Side-chain replacements in a minibinder against a PadR family regulator

The target was a bacterial DNA-binding transcriptional regulator of the PadR family.

Target sequence: MNRSHLGEMELMVLLVVVRLGDNAYGVPISKELLILAEREVSLGSIYAALGRLESKGFVSSSLGEPTPERGGRAKQYFRVTNSGVQALKLTRVTLTRLWNDVPLLQ

Starting minibinder sequence: DEEELEALMEELEEEFGEDDEEIEDAMGLFTFLYRKAMRNGGNLSGLERFANAFAKSSKNVEDPDLRKALQRLAKKFKKFIKKLKQ

The predicted pose of the binder on its target:
């Protein structure tokens, strides 16, 4: 296994980026983590995870046009890359295999 | 480098706290862009473009208290960038 392994926060953030499609930036990511994972995660932690994901090539970012939702303020959008999708798929397979071999968890 | 960013973020958290998602988002995004600039040989152009766009758009915020807070935040971002360039 190389250094492209996803940490727990990176895994959750990357999954949420996939879920959000064209609207992925800090605030919607935080709200989705609270709703779906019941995790209160600071925006600082989310942006730190996004930086690590971008470094690994799993997300790309662009400075987006203002939207009505924020009164026209600039924001940076994040999108999953093909490598990011493959990293997610590999992680799911790996975790599933590990989970299935533990009788206490069955 | 990281020490100066961390000192700035501590200062900003004390001044603004966690009372507004837009302020917290801007602070998080600034750290993301700073770290990206440092990975790219210290090229501050992206960070400067963000700080300028943030300052410009903050003038259009209808809530006067939030508008003033965002303008203060923009000044802090620009001051920090100016120090980095000297």
């Amino acid at each position: 296994m190389n250094r492209s392994h996803l940490g727990e926060m990176e895994l959750m953030v990357l999954l949420v980026v996939v879920r959000l499609g064209d609207n992925a930036y800090g605030v919607p990511i935080s709200k989705e983590l609270l709703i779906l994972a019941e995790r209160e995660v600071s925006l600082g932690s989310i942006y730190a995870a996004l930086g690590r994901l971008e470094s690994k090539g799993f997300v790309s970012s662009s400075l987006g046009e203002p939207t009505p939702e924020r009164g026209g303020r600039a924001k940076q959008y994040f999108r999953v890359t093909n490598s990011g999708v493959q990293a997610l798929k590999l992680t799911r397979v790996t975790l599933t295999r590990l989970w299935n071999d533990v009788p206490l968890l069955q | 480098d990281e020490e100066e960013l961390e000192a700035l973020m501590e200062e900003l958290e004390e001044e603004f706290g966690e009372d507004d998602e837009e302020i917290e988002d801007a602070m998080g995004l600034f750290t993301f862009l700073y770290r990206k600039a440092m990975r790219n040989g210290g090229n501050l152009s992206g960070l400067e473009r963000f700080a300028n766009a943030f300052a410009k758009s903050s003038k259009n915020v209808e809530d006067p208290d939030l508008r003033k807070a965002l303008q203060r935040l923009a000044k802090k971002f620009k001051k920090f960038i100016k120090k980095l360039k000297q």

All structures and binding outcomes described here were computed predictions, and none was measured.

1. Predicted affinity after G28I and R39S stood far below that of the starting design, which remained the current lead. Both positions lay on binder helix 2. G28 had only grazed target Y47, whereas isoleucine rested against target L43, and serine gave up the salt bridge from R39 to target E54. Despite some new contacts elsewhere, binder F32 lost its packing against target L50 and E54, as did binder K36 against E54. This variant alone could not divide the blame between the replacements.

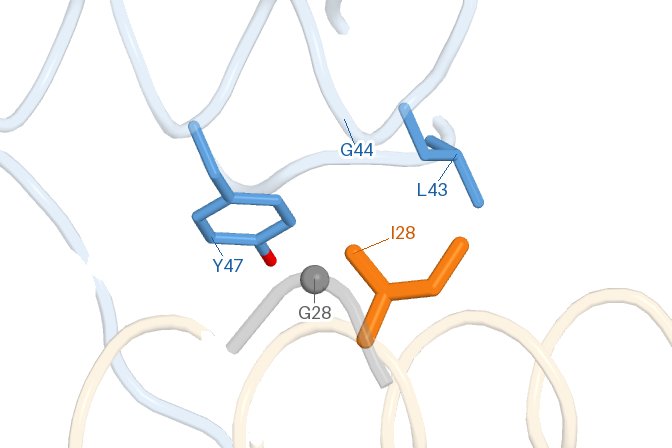
G28I beside target L43, G44 and Y47, with the old side chain in gray, the new one in orange and target residues in blue. Each close-up shows one of several predicted models, with close polar atoms joined by dashes; some don't hold up in repeat predictions, and the text doesn't count them.

2. According to the prediction, L70Q made the binder about as good at holding the target as the current lead. On helix 4, leucine had brushed target R73, and the glutamine amide formed a hydrogen bond with it. Binder F54 and S57 also gained contacts with that arginine. A surface hydrogen bond competes with water, which may explain the lack of benefit. The replacement was not kept.

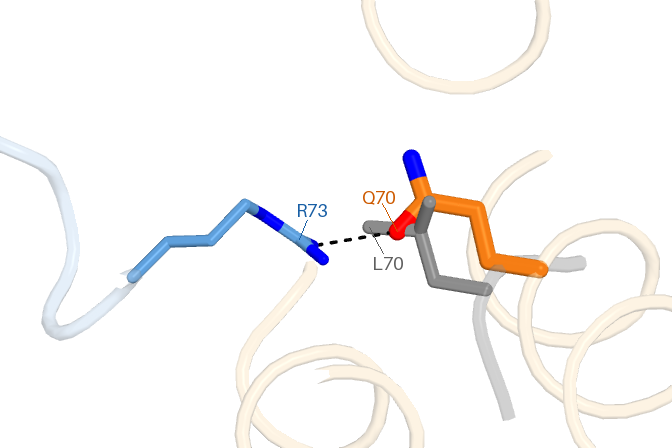
L70Q shown with target R73.

3. The K36E variant was predicted to underperform the current lead. K36, on helix 2, had lain against target E54, formed a salt bridge with it and hydrogen-bonded to target S61. Glutamate lost these interactions and put a negative charge close to E54. Exchanging attraction for repulsion was the likely cause, and lysine stayed.

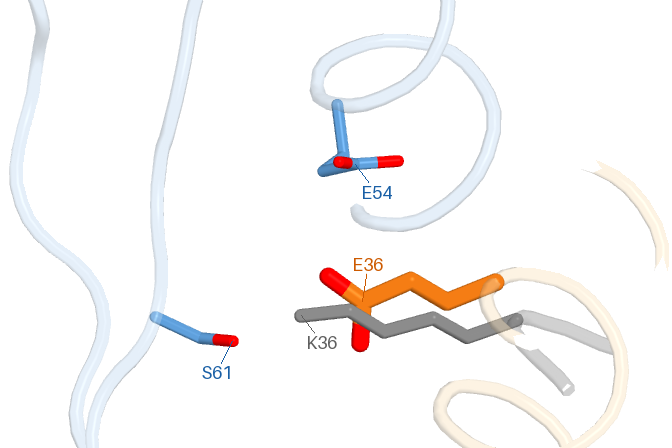
K36E shown with target E54 and S61.

4. L29G with F32M was a loss for predicted binding. On helix 2, L29 had packed against target Y47 and Q76, while glycine scarcely reached Y47. Methionine kept the contacts of F32 with target L50, G51, E54 and F78, but not with Y47 or S61. Binder R39 also lost its salt bridge, although binder E22 and D25 gained hydrogen bonds. Thinner packing around Y47, or glycine's tendency to loosen a helix, could have been responsible. Both replacements were dropped.

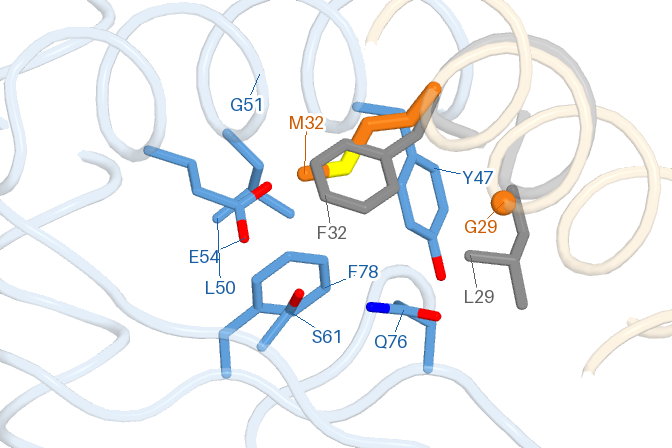
F32M and L29G among target Y47, L50, G51, E54, S61, Q76 and F78.

5. The computed verdict on G28I alone was greatly reduced binding relative to the current lead. Where glycine had hardly met target Y47, isoleucine pressed against both L43 and Y47, and binder E22 and D25 gained contacts with target Y25. Yet binder F32 again lost its packing on target L50 and E54, and binder K36 its packing on E54. Isoleucine branches right beside the backbone, and that rigid shape may have unseated helix 2. It did this harm without R39S and was discarded.

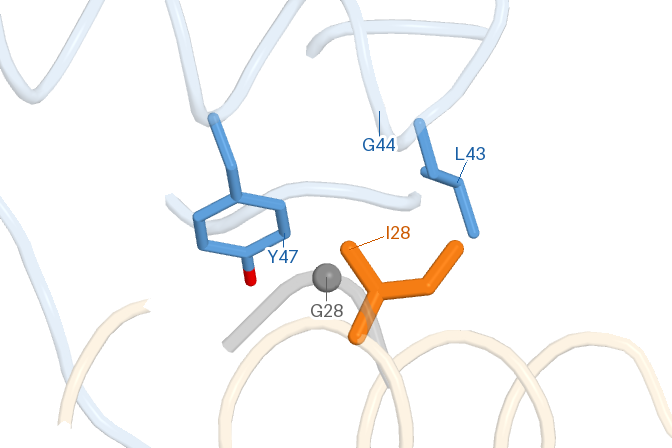
G28I shown with target L43, G44 and Y47.

6. The variant carrying M9I and L33N was expected to bind more tightly than the current lead. L33, on helix 2, had only skimmed target Q76, whereas asparagine hydrogen-bonded to it, pairing two polar residues. Position 9, on helix 1, had no lasting target contact before or after. Binder D25 also gained a salt bridge to target R73, and binder L29 and A53 gained packing against target F78 and L63, respectively. N33 offered the more visible explanation, but neither replacement was tested alone. Both were carried forward in the new lead.

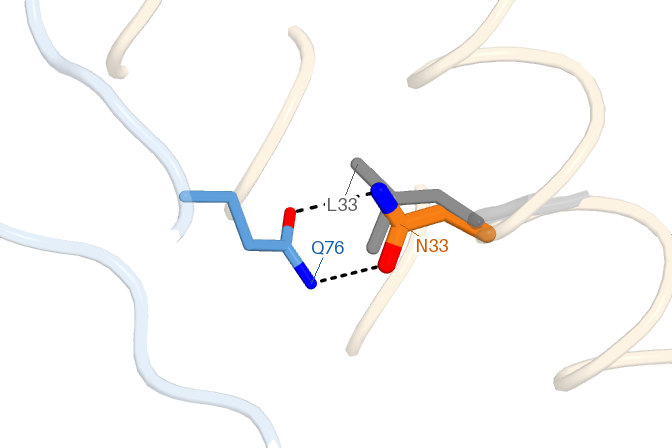
L33N shown with target Q76.

7. Modelled affinity after E21P stood roughly level with that of the current lead. E21 had packed against target V27 and formed a salt bridge with target K31, while proline made only glancing contact with target V27 and L43. Binder E22 also lost a salt bridge to target K75. These charge pairs apparently contributed little, and the position's place early in helix 2 may have made proline tolerable. E21 was retained.

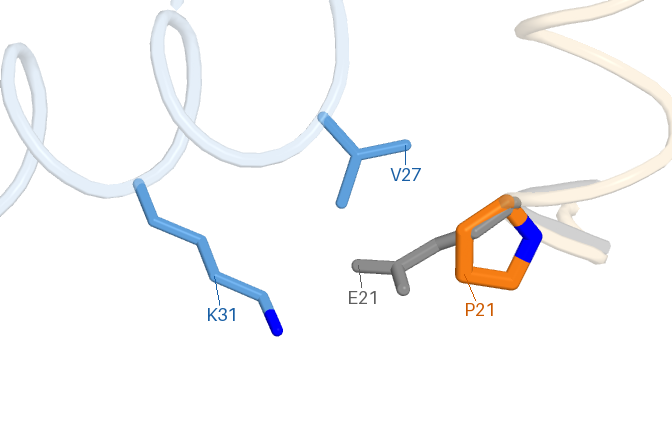
E21P shown with target V27 and K31.

8. According to the prediction, F50Y with L70E left the binder's hold on the target essentially unchanged. On helix 3, tyrosine stayed at the fringe of target L63 and Q76, just as phenylalanine had. Glutamate on helix 4 turned a faint contact with target R73 into a salt bridge. However, binder D25 switched its own bridge from R73 to target K75, and binder F54 lost its packing against R73. Interactions seemed to have been traded with no net gain, and the current lead stood.

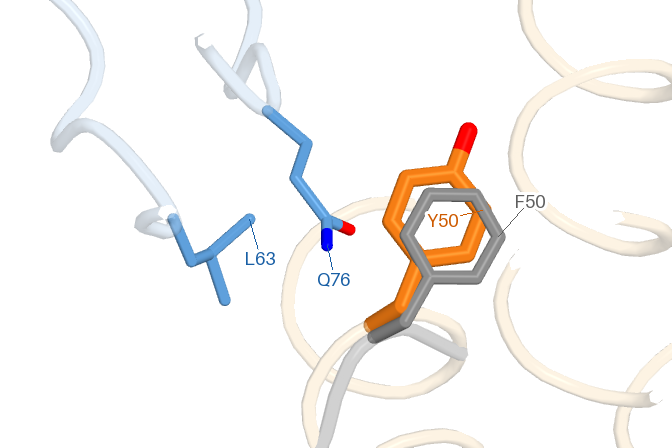
F50Y shown with target L63 and Q76.

9. The pair E22D and E24Q was predicted to outperform the current lead. Both lay early in helix 2. E22 had formed salt bridges with target R73 and K75, while the shorter aspartate bridged to R73 alone and also packed against it. Glutamine removed a negative charge at position 24 but, like glutamate, only brushed target L43. Binder F54 lost its packing against R73. These contacts did not clearly explain the gain or single out either replacement, and both passed into the new lead.

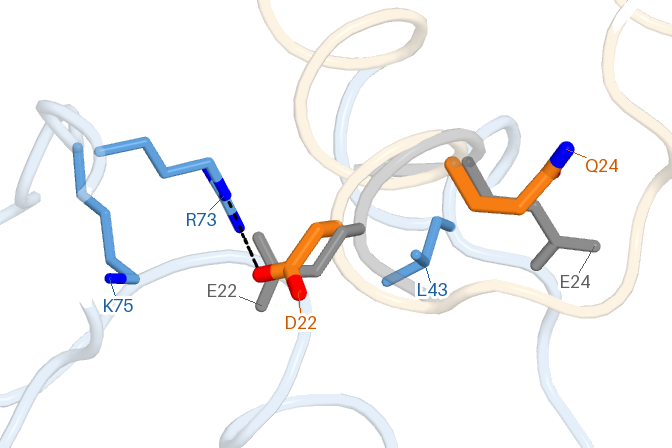
E22D and E24Q shown with target L43, R73 and K75.

10. D25M with G28V was a large loss for predicted binding. D25, on helix 2, had nestled among target Y25, V27, Y47 and R73, with a hydrogen bond to Y47 and a salt bridge to R73, while G28 lay just within reach of Y47. The variant could not be placed reliably on the target, so its contacts were unknown. Methionine lacks aspartate's charge and valine branches beside the backbone as isoleucine does, which made either a plausible cause. Neither was kept.

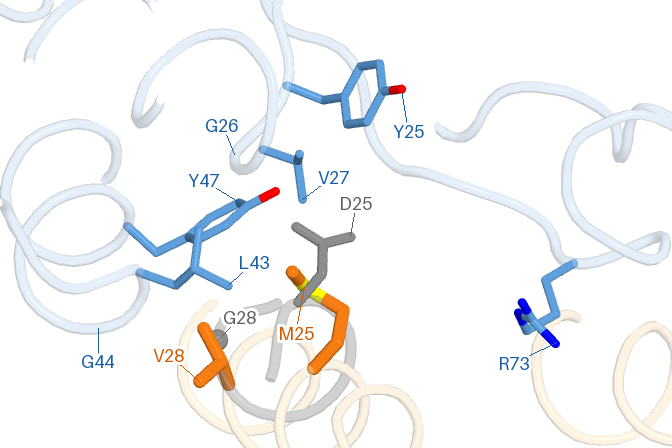
D25M and G28V shown with target Y25, G26, V27, L43, G44, Y47 and R73.

11. The computed verdict on T31A was little or no change in binding. Although position 31 lay on helix 2, next to binder F32, neither threonine nor alanine engaged the target consistently. Trimming the side chain therefore seemed to take nothing from the interface, and the current lead kept its threonine.

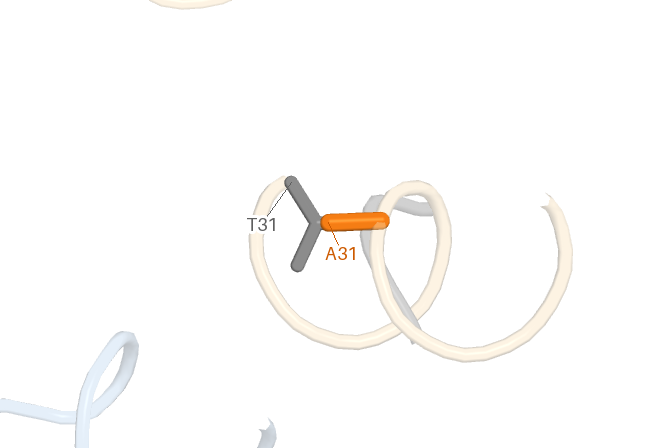
T31A, with no target residue near enough to be drawn.

12. Taken alone, L29A was expected to give tighter binding than the current lead. Leucine had reached from helix 2 to target Y47, Q76 and F78, and alanine kept only the Y47 contact. In exchange, binder D25 gained hydrogen bonds to the backbone of target G26 and V27, and binder F32 gained packing against Q76. The smaller side chain probably let the helix settle more closely. Glycine here had been accompanied by the same D25 bonds in variant 4, but it supports a helix poorly and had come with F32M. L29A joined the lead.

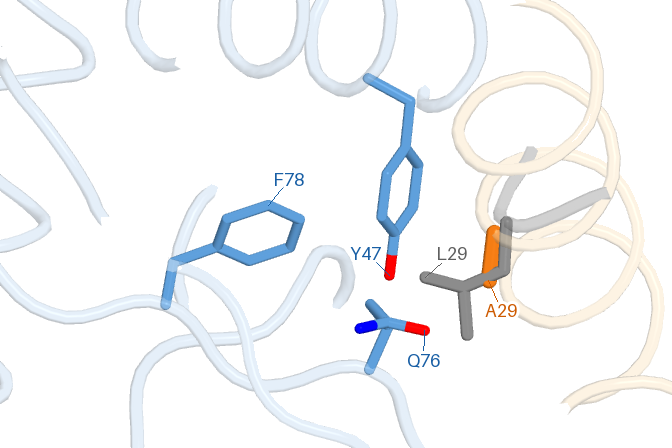
L29A shown with target Y47, Q76 and F78.

13. Predicted affinity after E21Q and G28F stood about level with that of the current lead. Glutamine gave up the salt bridges from E21 to target K31 and R70 and kept only light contacts. Phenylalanine packed against target L43, G44 and Y47, where glycine had merely grazed Y47, and binder D22 gained a backbone hydrogen bond with target R73. Size alone thus seemed not to explain isoleucine's effect at position 28. A ring set farther from the backbone may have fitted more easily, although the two replacements could also have offset each other. Neither was adopted.

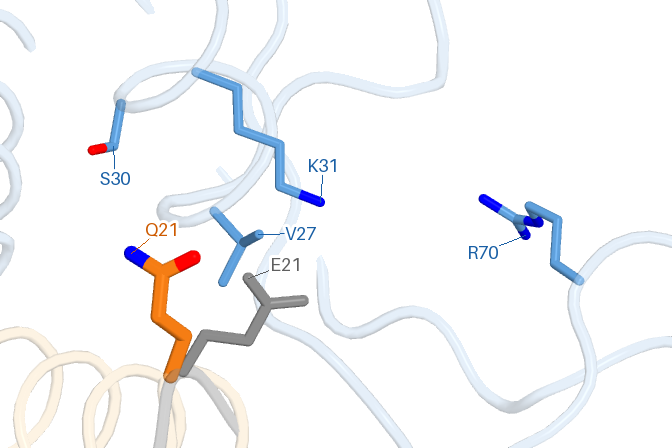
E21Q shown with target V27, S30, K31 and R70.

14. According to the prediction, A29V with R39K made the binder worse at holding the target than the current lead. Valine added target Q76 to alanine's contact with Y47, but binder D25 lost its hydrogen bonds to the backbone of target G26 and V27. Farther along helix 2, lysine exchanged arginine's salt bridge to target E54 for a hydrogen bond to target S55. The D25 changes fitted the idea that bulk at position 29 held the helix away, though this pair could not establish it. Both replacements were set aside.

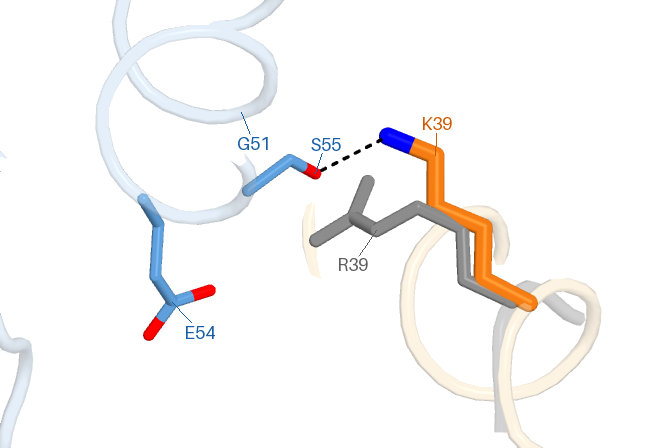
R39K shown with target G51, E54 and S55.

15. G28I, now on a design carrying A29, was predicted to fall far short of the current lead. Isoleucine again replaced glycine's faint contact with packing against target L43 and Y47. Binder D22 gained a backbone hydrogen bond with target R73, but binder D25 lost its bond to the target V27 backbone and binder F32 lost its packing on target E54. A smaller neighbour had apparently not made room for this branched side chain, and glycine stayed.

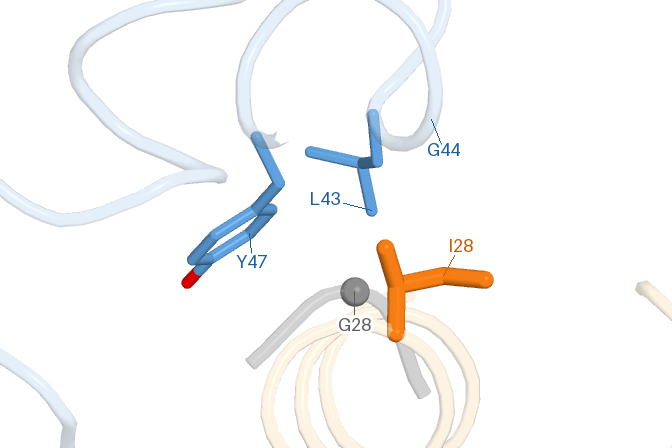
G28I alongside target L43, G44 and Y47.

16. R39K with V61Q was about neutral for predicted binding. Lysine again hydrogen-bonded to target S55 in place of the salt bridge to E54. In a binder loop, V61 had rested on target G71 and G72, whereas glutamine found no stable partner. Both original contacts therefore looked dispensable, which pointed to A29V as the likelier cause of the loss in variant 14. The current lead was unchanged.

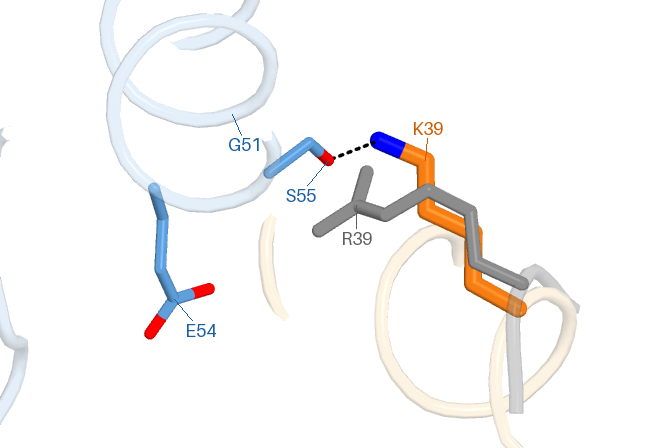
R39K alongside target G51, E54 and S55.

17. The computed verdict on E21D with V61H was binding much like that of the current lead. The shorter aspartate lost glutamate's salt bridges to target K31 and R70 and only skimmed target V27. Histidine in the binder loop kept valine's contact with target G72 but not G71, and binder A53 gained packing against target E65. Positions 21 and 61 again appeared tolerant, and neither replacement was carried forward.

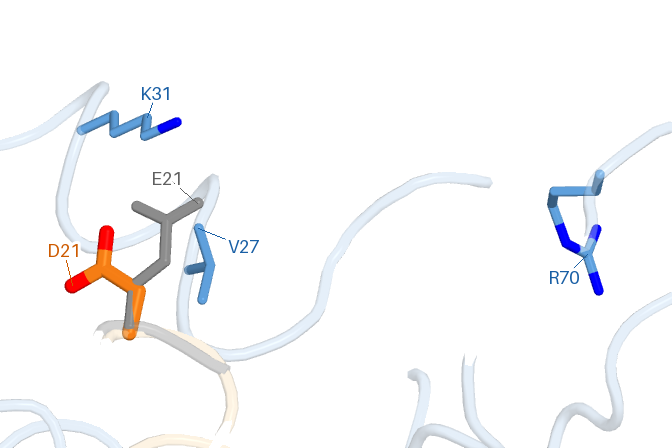
E21D shown with target V27, K31 and R70.

18. Taken alone, the F54L variant was expected to bind about as tightly as the current lead. On helix 3, phenylalanine and leucine both lay against target R73. An aromatic ring can stack on arginine, but an aliphatic side chain seemed to serve equally well here. F54 was retained.

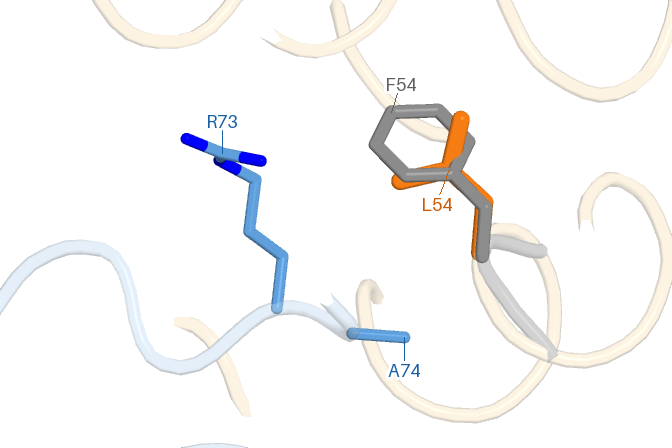
F54L shown with target R73 and A74.

19. Modelled affinity after D19G and F32Y stood close to that of the current lead. Position 19, in a binder loop, had no persistent target contact with either residue. On helix 2, tyrosine preserved phenylalanine's packing against target Y47, L50, G51, E54, S61, Q76 and F78 and added a hydrogen bond to S61. Binder A53 also reached target E65. The new bond may only have repaid the cost of taking the hydroxyl out of water. The pair was not kept.

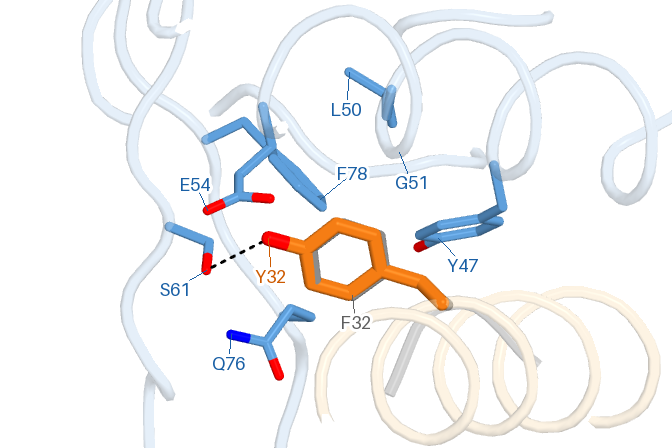
F32Y among target Y47, L50, G51, E54, S61, Q76 and F78.

The best design overall was variant 12, which carried M9I, E22D, E24Q, L29A and L33N. It was predicted to bind far better than the starting design, and its interface was modelled with confidence.

Final sequence: DEEELEALIEELEEEFGEDDEDIQDAMGAFTFNYRKAMRNGGNLSGLERFANAFAKSSKNVEDPDLRKALQRLAKKFKKFIKKLKQ

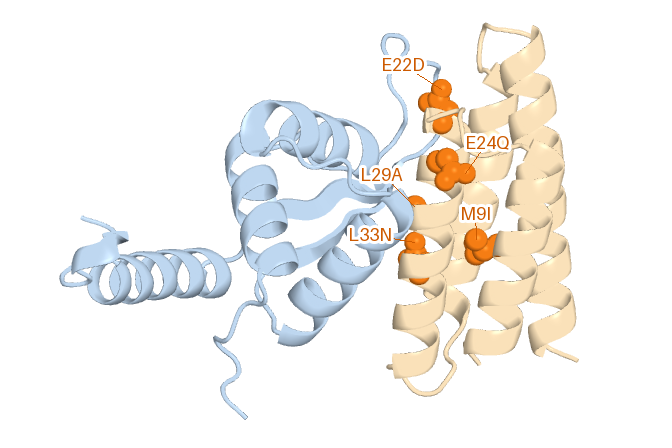
The whole final complex, with the target in pale blue, the binder in pale orange and the side chains that differ from the start as orange spheres.

The predictions favored an interface carried by binder helix 2, with an aspartate at position 25 and an aromatic ring at 32. D25 hydrogen-bonded to target Y47 and the backbone of G26 and V27, and paired with target R73. F32 covered the patch around target Y47, L50, G51 and F78, where tyrosine also fitted. Neither position was changed alone, so their importance was inferred from contacts and paired replacements. Between them, alanine was preferred at 29, probably because it let both sit closely against the target. Lysine at 36 suited the negative charge of target E54. Asparagine at 33, facing target Q76, and aspartate at 22, facing target R73, each arrived in a favorable pair.

The predictions most clearly disfavored isoleucine at binder position 28, where glycine served well and phenylalanine was tolerated alongside E21Q. They also argued against glutamate at 36 and, less directly, against valine at 28, valine or glycine at 29, and methionine at 25 or 32. Binder positions 19, 21, 31, 50, 54, 61 and 70 accepted the replacements tried with little predicted effect, as did 39 when lysine came with V61Q. Overall, the predictions favored side chains that preserved the fit of D25, F32 and K36 over those that merely added contacts of their own.